Side-chain preferences of a minibinder against a Bacteroidota polyketide cyclase family protein

A methionine on one of the target's helices was the most distinctive residue of this site, with side chains from separate binder helices gathered around it. The target was a Bacteroidota protein annotated as "polyketide cyclase / dehydrase and lipid transport", possibly a single domain of it, and the binder was a helical miniprotein of 75 residues.

Target sequence: MAQFESGVKYVPYSQEQVFNKLSDLSNLESVRDKLADKVQGMEFDSDSLSFTVQGISITLRIIEREPYKCVKFESEKSPVPMNLWIQILPVEAGQAKLKVTIRAEVNMFMKAMVAKPLQDGVDKLAEMLSMIPY

Starting binder sequence: SMMERIMIAVLRLEIPDVEDPAMKRRLKRALASGDPRLMAEAIEAYGEEYLPEVEAKEERNSEDDGGEFWRRLVN

Predicted starting complex, target first:
Amino acid sequence: MAQFESGVKYVPYSQEQVFNKLSDLSNLESVRDKLADKVQGMEFDSDSLSFTVQGISITLRIIEREPYKCVKFESEKSPVPMNLWIQILPVEAGQAKLKVTIRAEVNMFMKAMVAKPLQDGVDKLAEMLSMIPY
Amino acid sequence: SMMERIMIAVLRLEIPDVEDPAMKRRLKRALASGDPRLMAEAIEAYGEEYLPEVEAKEERNSEDDGGEFWRRLVN
């Protein structure tokens, strides 16, 4: 089991605003143009996101919504079984901070192989989340 | 096989970012070979060189402290 964490992102929106937006991922379709290249090739519906990278198809499905703290995903289609958490905490002045974490079910050999792409992936997802108009 | 597809994907993602010309050539040769053993050996050599950087980044990211909440994850 290996864990990869993004840096913390601060957003000028409340914890509740962030959580509500992310609890229905179809909300991201209306802001796709603003997110531009960050979401190219990504598909959303109410409880899942899907994309293909280098011929590998990945689908993550929301399995838990913890108001207003966390949206938890489980891999539904992925070469590596994983869970993903978007965690949200309030900060001053009605703002929030968020972090993305992946836990992947890999041994030591596989970890060496996928560590960089998975770390890059969580960082890119966190950056994308920081650009959303919540 | 799924392992083979993962190795191909990793090689295609990482080769552009490799700065060391010798390692870049090794990874390219392994990808071109289509040989799972050569691909695994090349990726392992690259990962061994890169893994310390990822572990250091994990440590830095963990230090930005949401306190116990960030660290309490349940599967």

All the structures and binding effects described here were computed, and none was measured. Each variant carried one mutation and was compared with the baseline, meaning the best design up to that point.

The first variant changed binder methionine 2 to valine. The methionine, in helix 1, lay against target Pro79. Predicted affinity stayed about the same. Valine still reached Pro79, which suggests that a shorter hydrophobic side chain was enough for this contact.

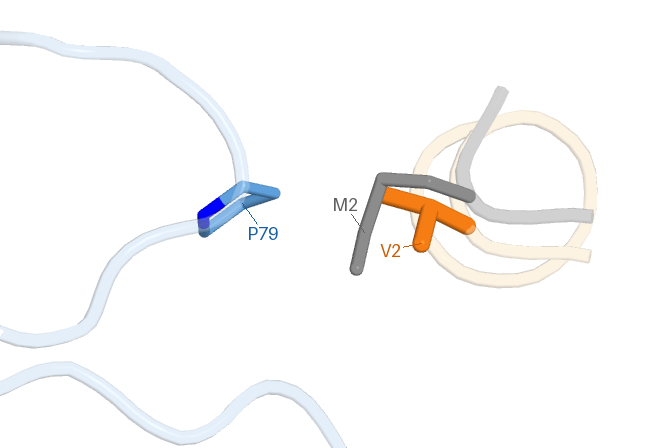
Methionine 2 to valine beside target Pro79, with the old side chain in gray, the new one in orange and the target in blue. Each close-up shows one of several predicted models, with close polar atoms joined by dashes; some don't hold up in repeat predictions, and the text doesn't count them.

Binder arginine 5 to tyrosine replaced a residue that hydrogen-bonded to the backbone of target Gly55. The modelled interaction was essentially unchanged. Tyrosine gave up that bond and rested on target Ile56, so one contact may have paid for the other.

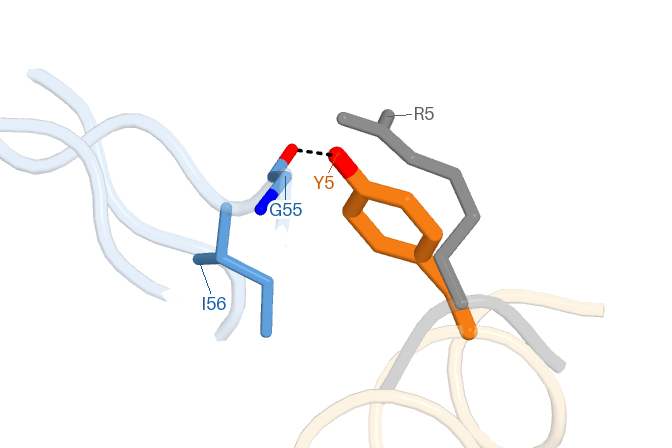
Arginine 5 to tyrosine, with target Gly55 and Ile56.

At the binder's C-terminus, asparagine 75 to isoleucine altered a residue that only grazed target Met1, Lys72, Asn83, Trp85 and Arg103. Predicted affinity held level, and the starting design remained the baseline. Isoleucine settled against Met1 and Arg103, but packing at a presumably mobile chain end may be worth little.

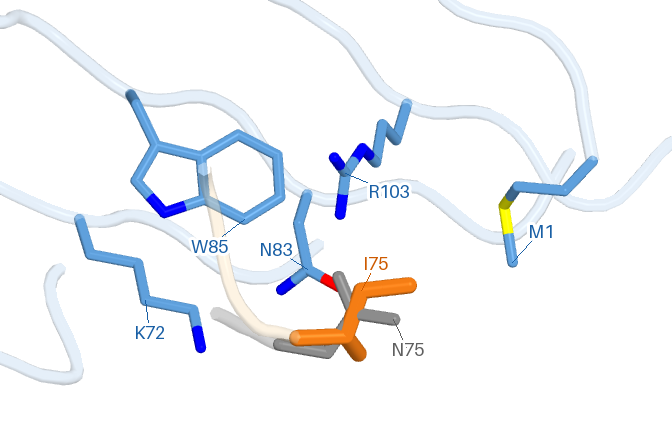
Asparagine 75 to isoleucine among target Met1, Lys72, Asn83, Trp85 and Arg103.

In binder helix 3, lysine 57 to arginine changed a residue that touched target Gln119 and formed a salt bridge with target Asp123. Predicted affinity increased, and this variant became the baseline. Arginine kept the same partners, so its contacts alone did not explain the gain. Its broad guanidinium group may have paired better with the carboxylate. Farther away, binder Leu13 and Asp17 also picked up target Lys38.

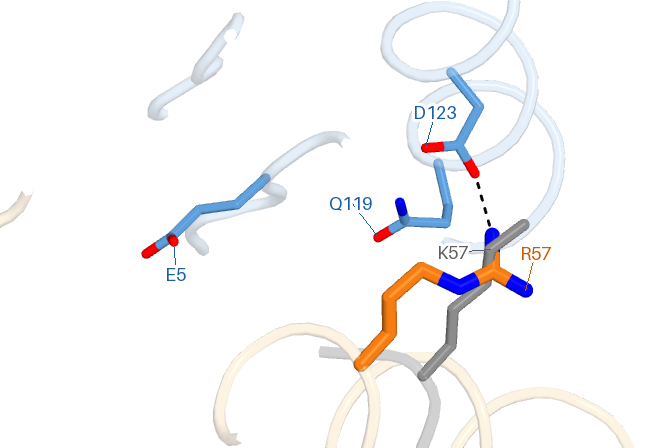
Lysine 57 to arginine near target Glu5, Gln119 and Asp123.

Binder serine 62 to valine came at a position with no consistent target contact in this baseline. The modelled interaction got weaker. Valine found no regular partner either, and the binder's distant contacts with target Lys38 disappeared. The cause was unclear, although a beta-branched residue may have fitted poorly at the end of helix 3.

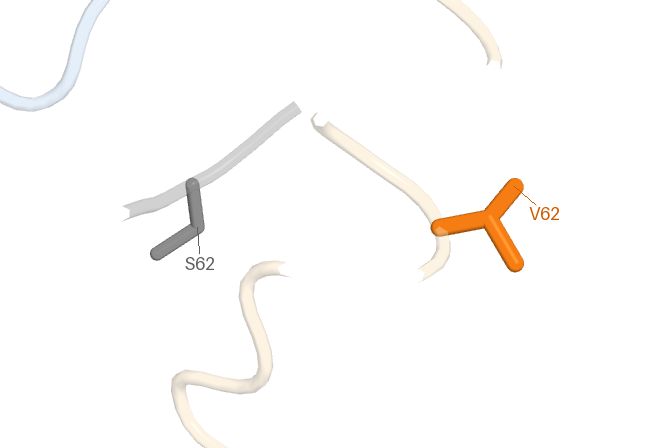
Serine 62 to valine, with the old binder laid onto the new pose and no target residue near enough to draw.

The next mutation was binder arginine 12 to asparagine, where the arginine leaned on target Gln54. Predicted affinity fell sharply. The binder could no longer be placed reliably on the target, leaving no new contacts to interpret. Arginine's reach, charge or tendency to form helices could each have mattered.

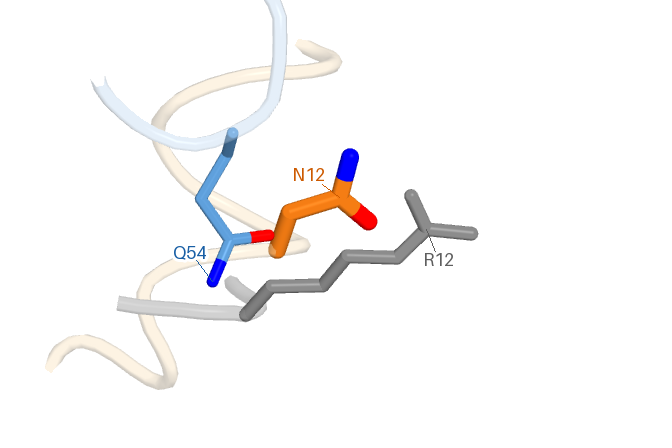
Arginine 12 to asparagine beside target Gln54.

Binder alanine 9 to tryptophan put a large ring where a methyl group had touched target Gln54 and Ile56. Predicted affinity decreased. Tryptophan reached target Ile56, Pro79, Val80, Val114 and Leu118, but binder Ile6 lost target Pro79 and binder Val10 lost target Met113. The ring probably made room for itself by disturbing its neighbours, so a wider spread of contacts need not mean a better fit.

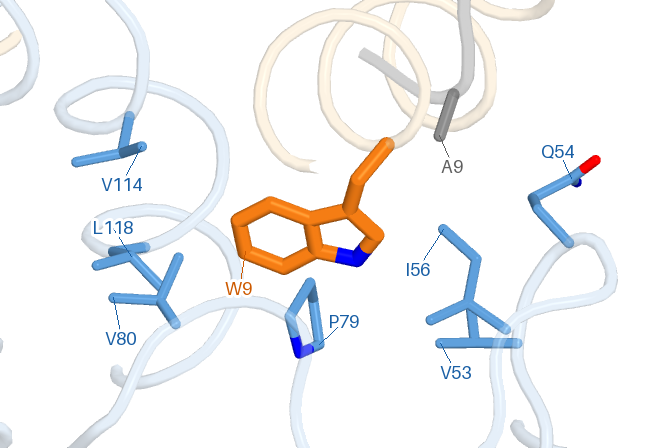
Alanine 9 to tryptophan among target Ile56, Pro79, Val80, Val114 and Leu118.

With arginine 57 to leucine, a hydrophobic side chain replaced the binder's partner for target Gln119 and Asp123. The result was a weaker modelled interaction. Leucine still touched Gln119 but could not form the salt bridge, which pointed to a role for the positive charge.

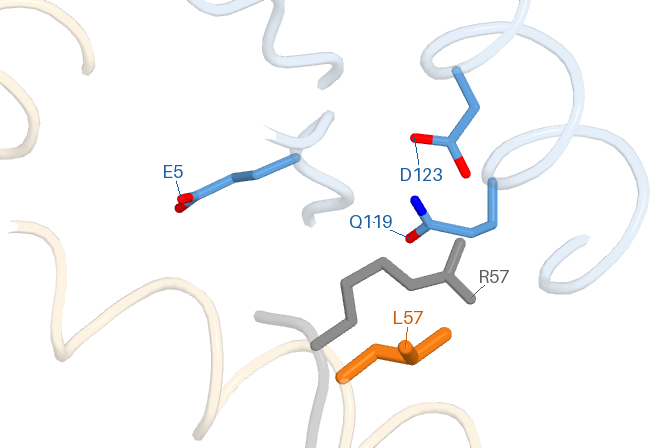
Arginine 57 to leucine, with target Glu5, Gln119 and Asp123.

Binder glutamate 14 to tyrosine changed a residue that lay against target Lys116 and Pro117, salt-bridged to that lysine and sat near the like charge of target Asp120. There was no clear change in predicted affinity. Tyrosine kept the packing and hydrogen-bonded to the backbone of target Ala112, Met113 and Lys116. Those bonds and the relief from repulsion may have roughly balanced the lost salt bridge.

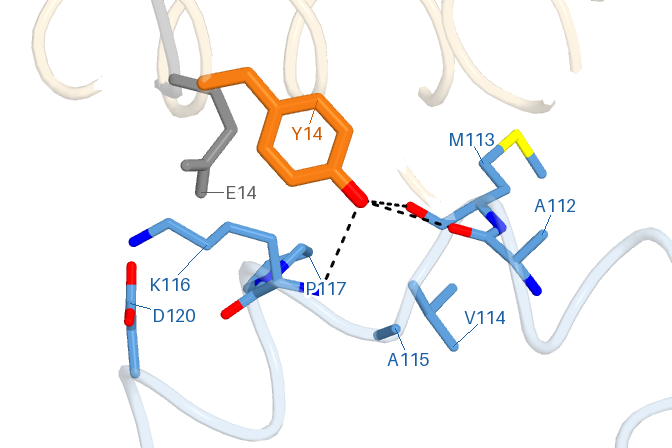
Glutamate 14 to tyrosine alongside target Ala112, Met113, Lys116, Pro117 and Asp120.

In binder helix 4, leucine 73 to phenylalanine enlarged a side chain that touched target Gln87. The modelled interaction was about as strong as before. The ring lay across target Trp85, Gln87 and Thr101, and the residue's backbone hydrogen-bonded to target Arg103. Why these additions brought no benefit was not apparent.

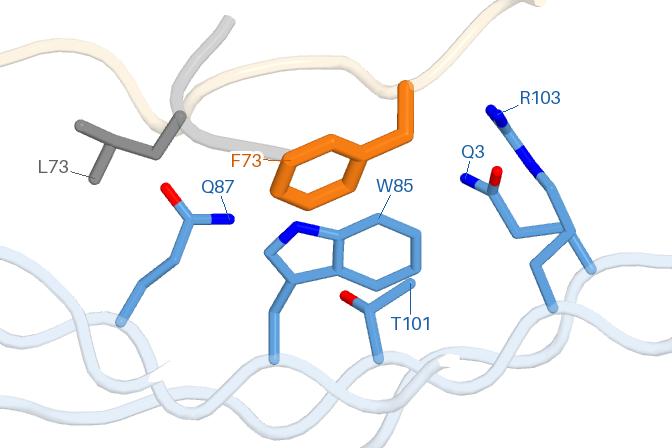
Leucine 73 to phenylalanine near target Trp85, Gln87, Thr101 and Arg103, with the old binder laid onto the new pose.

Binder isoleucine 43 to arginine changed a helix 3 residue that sat against target Met113, the methionine at the centre of the site. A large decrease in predicted affinity followed, and no dependable binding arrangement emerged. A long, charged side chain was probably hard to accommodate in the hydrophobic cluster around Met113, where it would have to shed water.

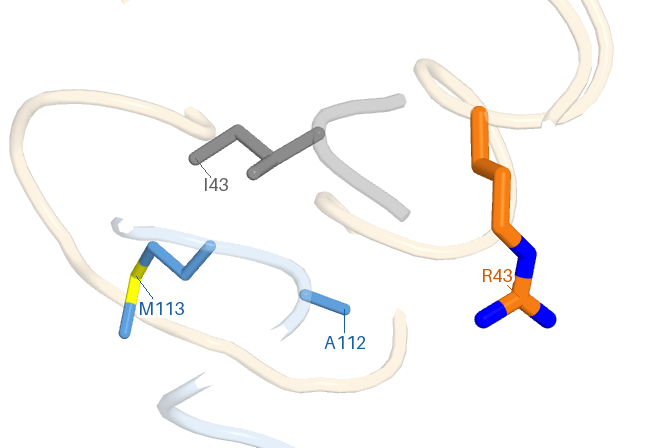
Isoleucine 43 to arginine near target Ala112 and Met113, with the variant laid onto the earlier design's pose.

Binder arginine 57 to serine shortened the side chain that met target Gln119 and Asp123. Predicted affinity fell. Serine made no lasting contact with the target. Taken with lysine and leucine, this suggested that the position needed both length and a positive charge.

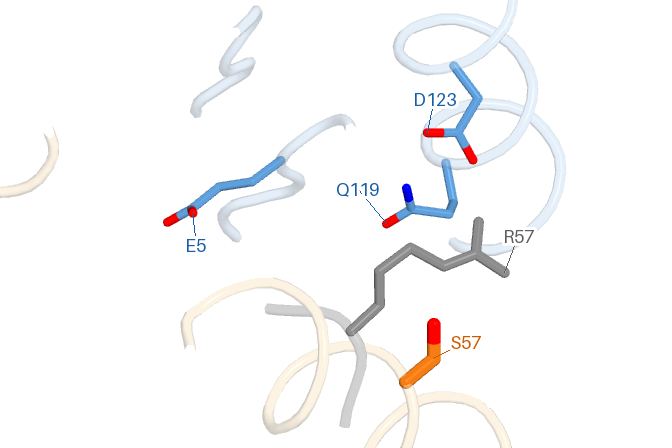
Arginine 57 to serine opposite target Glu5, Gln119 and Asp123.

Valine 10 to alanine trimmed another binder residue resting on target Met113. The modelled interaction became weaker. Alanine still touched Met113 but presumably covered it less fully, and the binder's contacts with target Lys38 were lost as well.

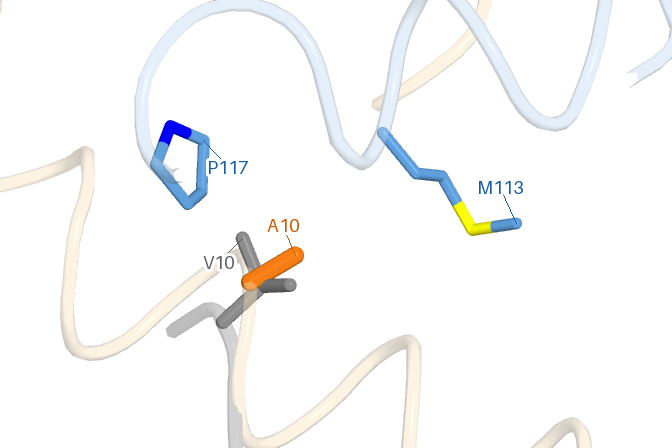
Valine 10 to alanine, with target Met113 and Pro117.

Binder arginine 12 to serine placed a small polar residue at the contact with target Gln54. Predicted affinity decreased, and the binder's placement was again too uncertain to read. Serine and asparagine are both shorter than arginine, uncharged and less suited to a helix, so these variants could not separate those explanations.

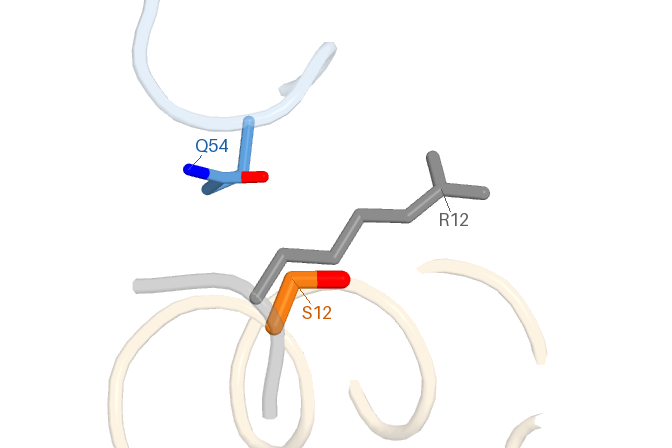
Arginine 12 to serine next to target Gln54.

Binder glutamate 58 to asparagine changed a helix 3 residue that only brushed target Gln3, Phe4 and Glu5. Predicted affinity rose greatly, and Asn58 joined Arg57 in the baseline. Asparagine hydrogen-bonded to the backbone of Gln3 and Glu5 and touched target Gln119, while binder Asn61 gained a backbone hydrogen bond to target Lys99. An amide can both donate and accept hydrogen bonds, which probably suited the exposed backbone of this strand. Removing a negative charge near Glu5 may also have helped.

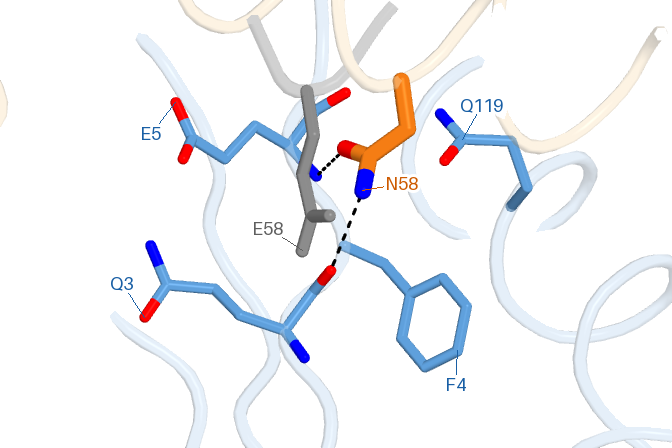
Glutamate 58 to asparagine beside target Gln3, Phe4, Glu5 and Gln119.

Binder alanine 40 to valine added bulk at a contact with target Phe109. Predicted affinity hardly moved. Valine kept the contact, and binder Met7, Ile43 and Glu44 also met the ring. This spot appeared to accept either small hydrophobic residue.

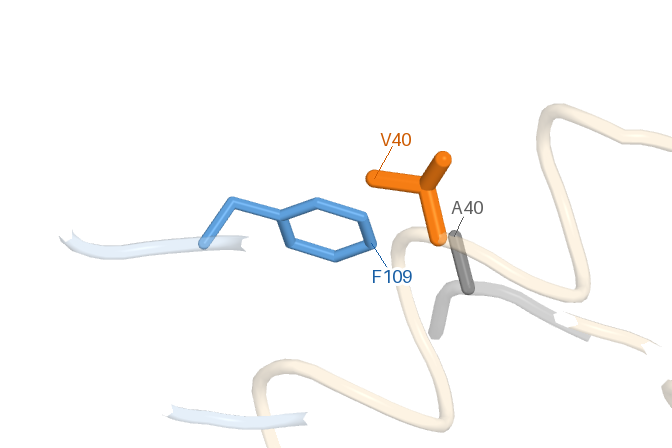
Alanine 40 to valine against target Phe109.

Binder alanine 9 to threonine made a modest enlargement facing target Gln54 and Ile56. This weakened the modelled interaction. Threonine touched target Ile56 and Pro79, while binder Met2 and Ile6 lost Pro79 and binder Arg5 lost its bond to target Gly55. As with tryptophan, extra bulk here seemed to unsettle the seating of helix 1.

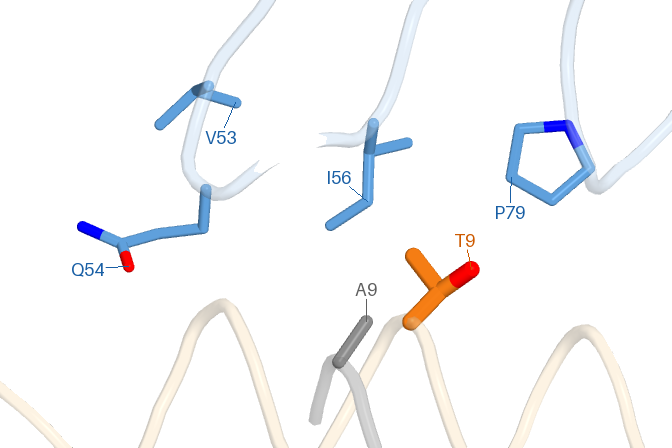
Alanine 9 to threonine among target Val53, Gln54, Ile56 and Pro79.

In binder helix 4, phenylalanine 69 to glutamate swapped a ring lying on target Leu89 for an acidic side chain. The modelled interaction got stronger, and the mutation was carried into the baseline. Glutamate still touched Leu89 and formed no salt bridge. Nearby, binder Leu73 gained contacts with target Lys69 and Gln87, and binder Asn75 gained a backbone hydrogen bond to target Lys72. The benefit may have come from a better-seated C-terminal segment, perhaps aided by general attraction to those lysines.

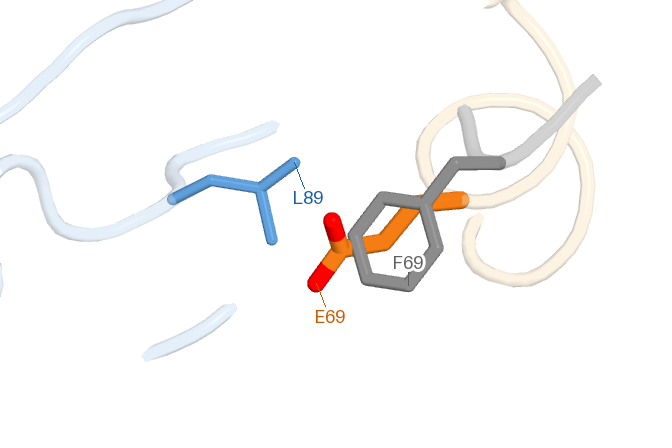
Phenylalanine 69 to glutamate beside target Leu89.

Binder aspartate 64 to glutamate lengthened a loop residue that touched target Val8 and hydrogen-bonded to its backbone. Predicted affinity was much the same, so aspartate stayed. Glutamate preserved both interactions and also touched target Gly7, suggesting that either length could serve.

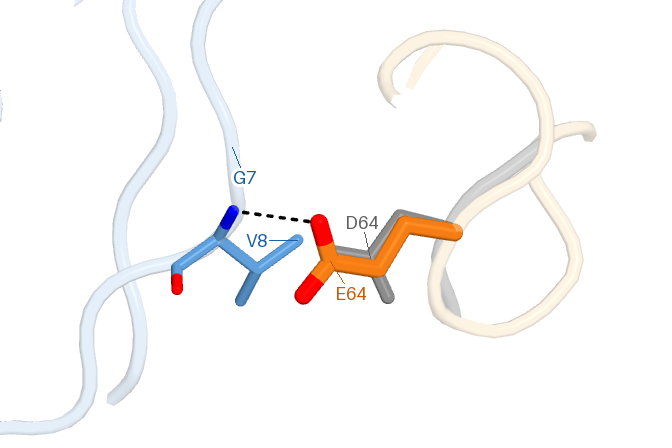
Aspartate 64 to glutamate, with target Gly7 and Val8.

The best design overall combined lysine 57 to arginine, glutamate 58 to asparagine and phenylalanine 69 to glutamate. Its predicted affinity was far higher than that of the starting design, and its interface was modelled with confidence.

Final binder sequence: SMMERIMIAVLRLEIPDVEDPAMKRRLKRALASGDPRLMAEAIEAYGEEYLPEVEARNERNSEDDGGEEWRRLVN

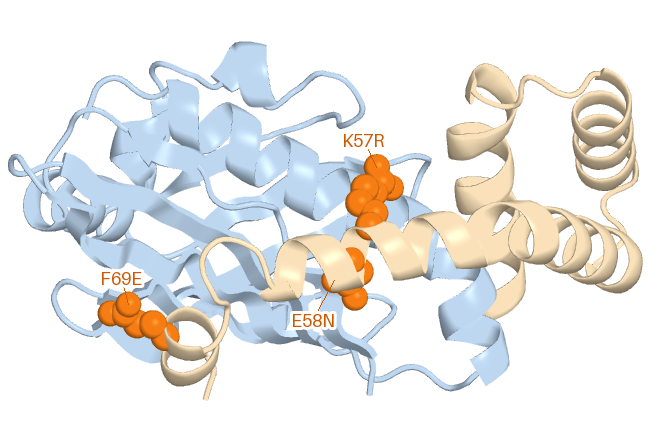
The whole final complex, with the target in pale blue, the binder in pale orange and the side chains that differ from the start as orange spheres.

For this target, the predictions favored hydrophobic cover over target Met113, including binder Val10 and Ile43, together with well-placed polar groups on helix 3. Those were an asparagine at binder position 58 to bond with the target's strand backbone and an arginine at 57 to reach target Asp123. They also favored a small alanine at binder position 9, arginine at 12, serine over valine at 62 and glutamate over phenylalanine at 69. Binder Trp70 lay across the target's sheet in both the starting and final models, but it was never varied, so its contribution was untested.

Binder positions 2, 5, 14, 40, 64, 73 and 75 tolerated the substitutions tried, with no predicted gain even where contacts were added. The predictions argued against adding bulk at binder position 9, trimming 10, using a short polar residue at 12, putting arginine into the hydrophobic contact at 43 or removing the positive charge at 57.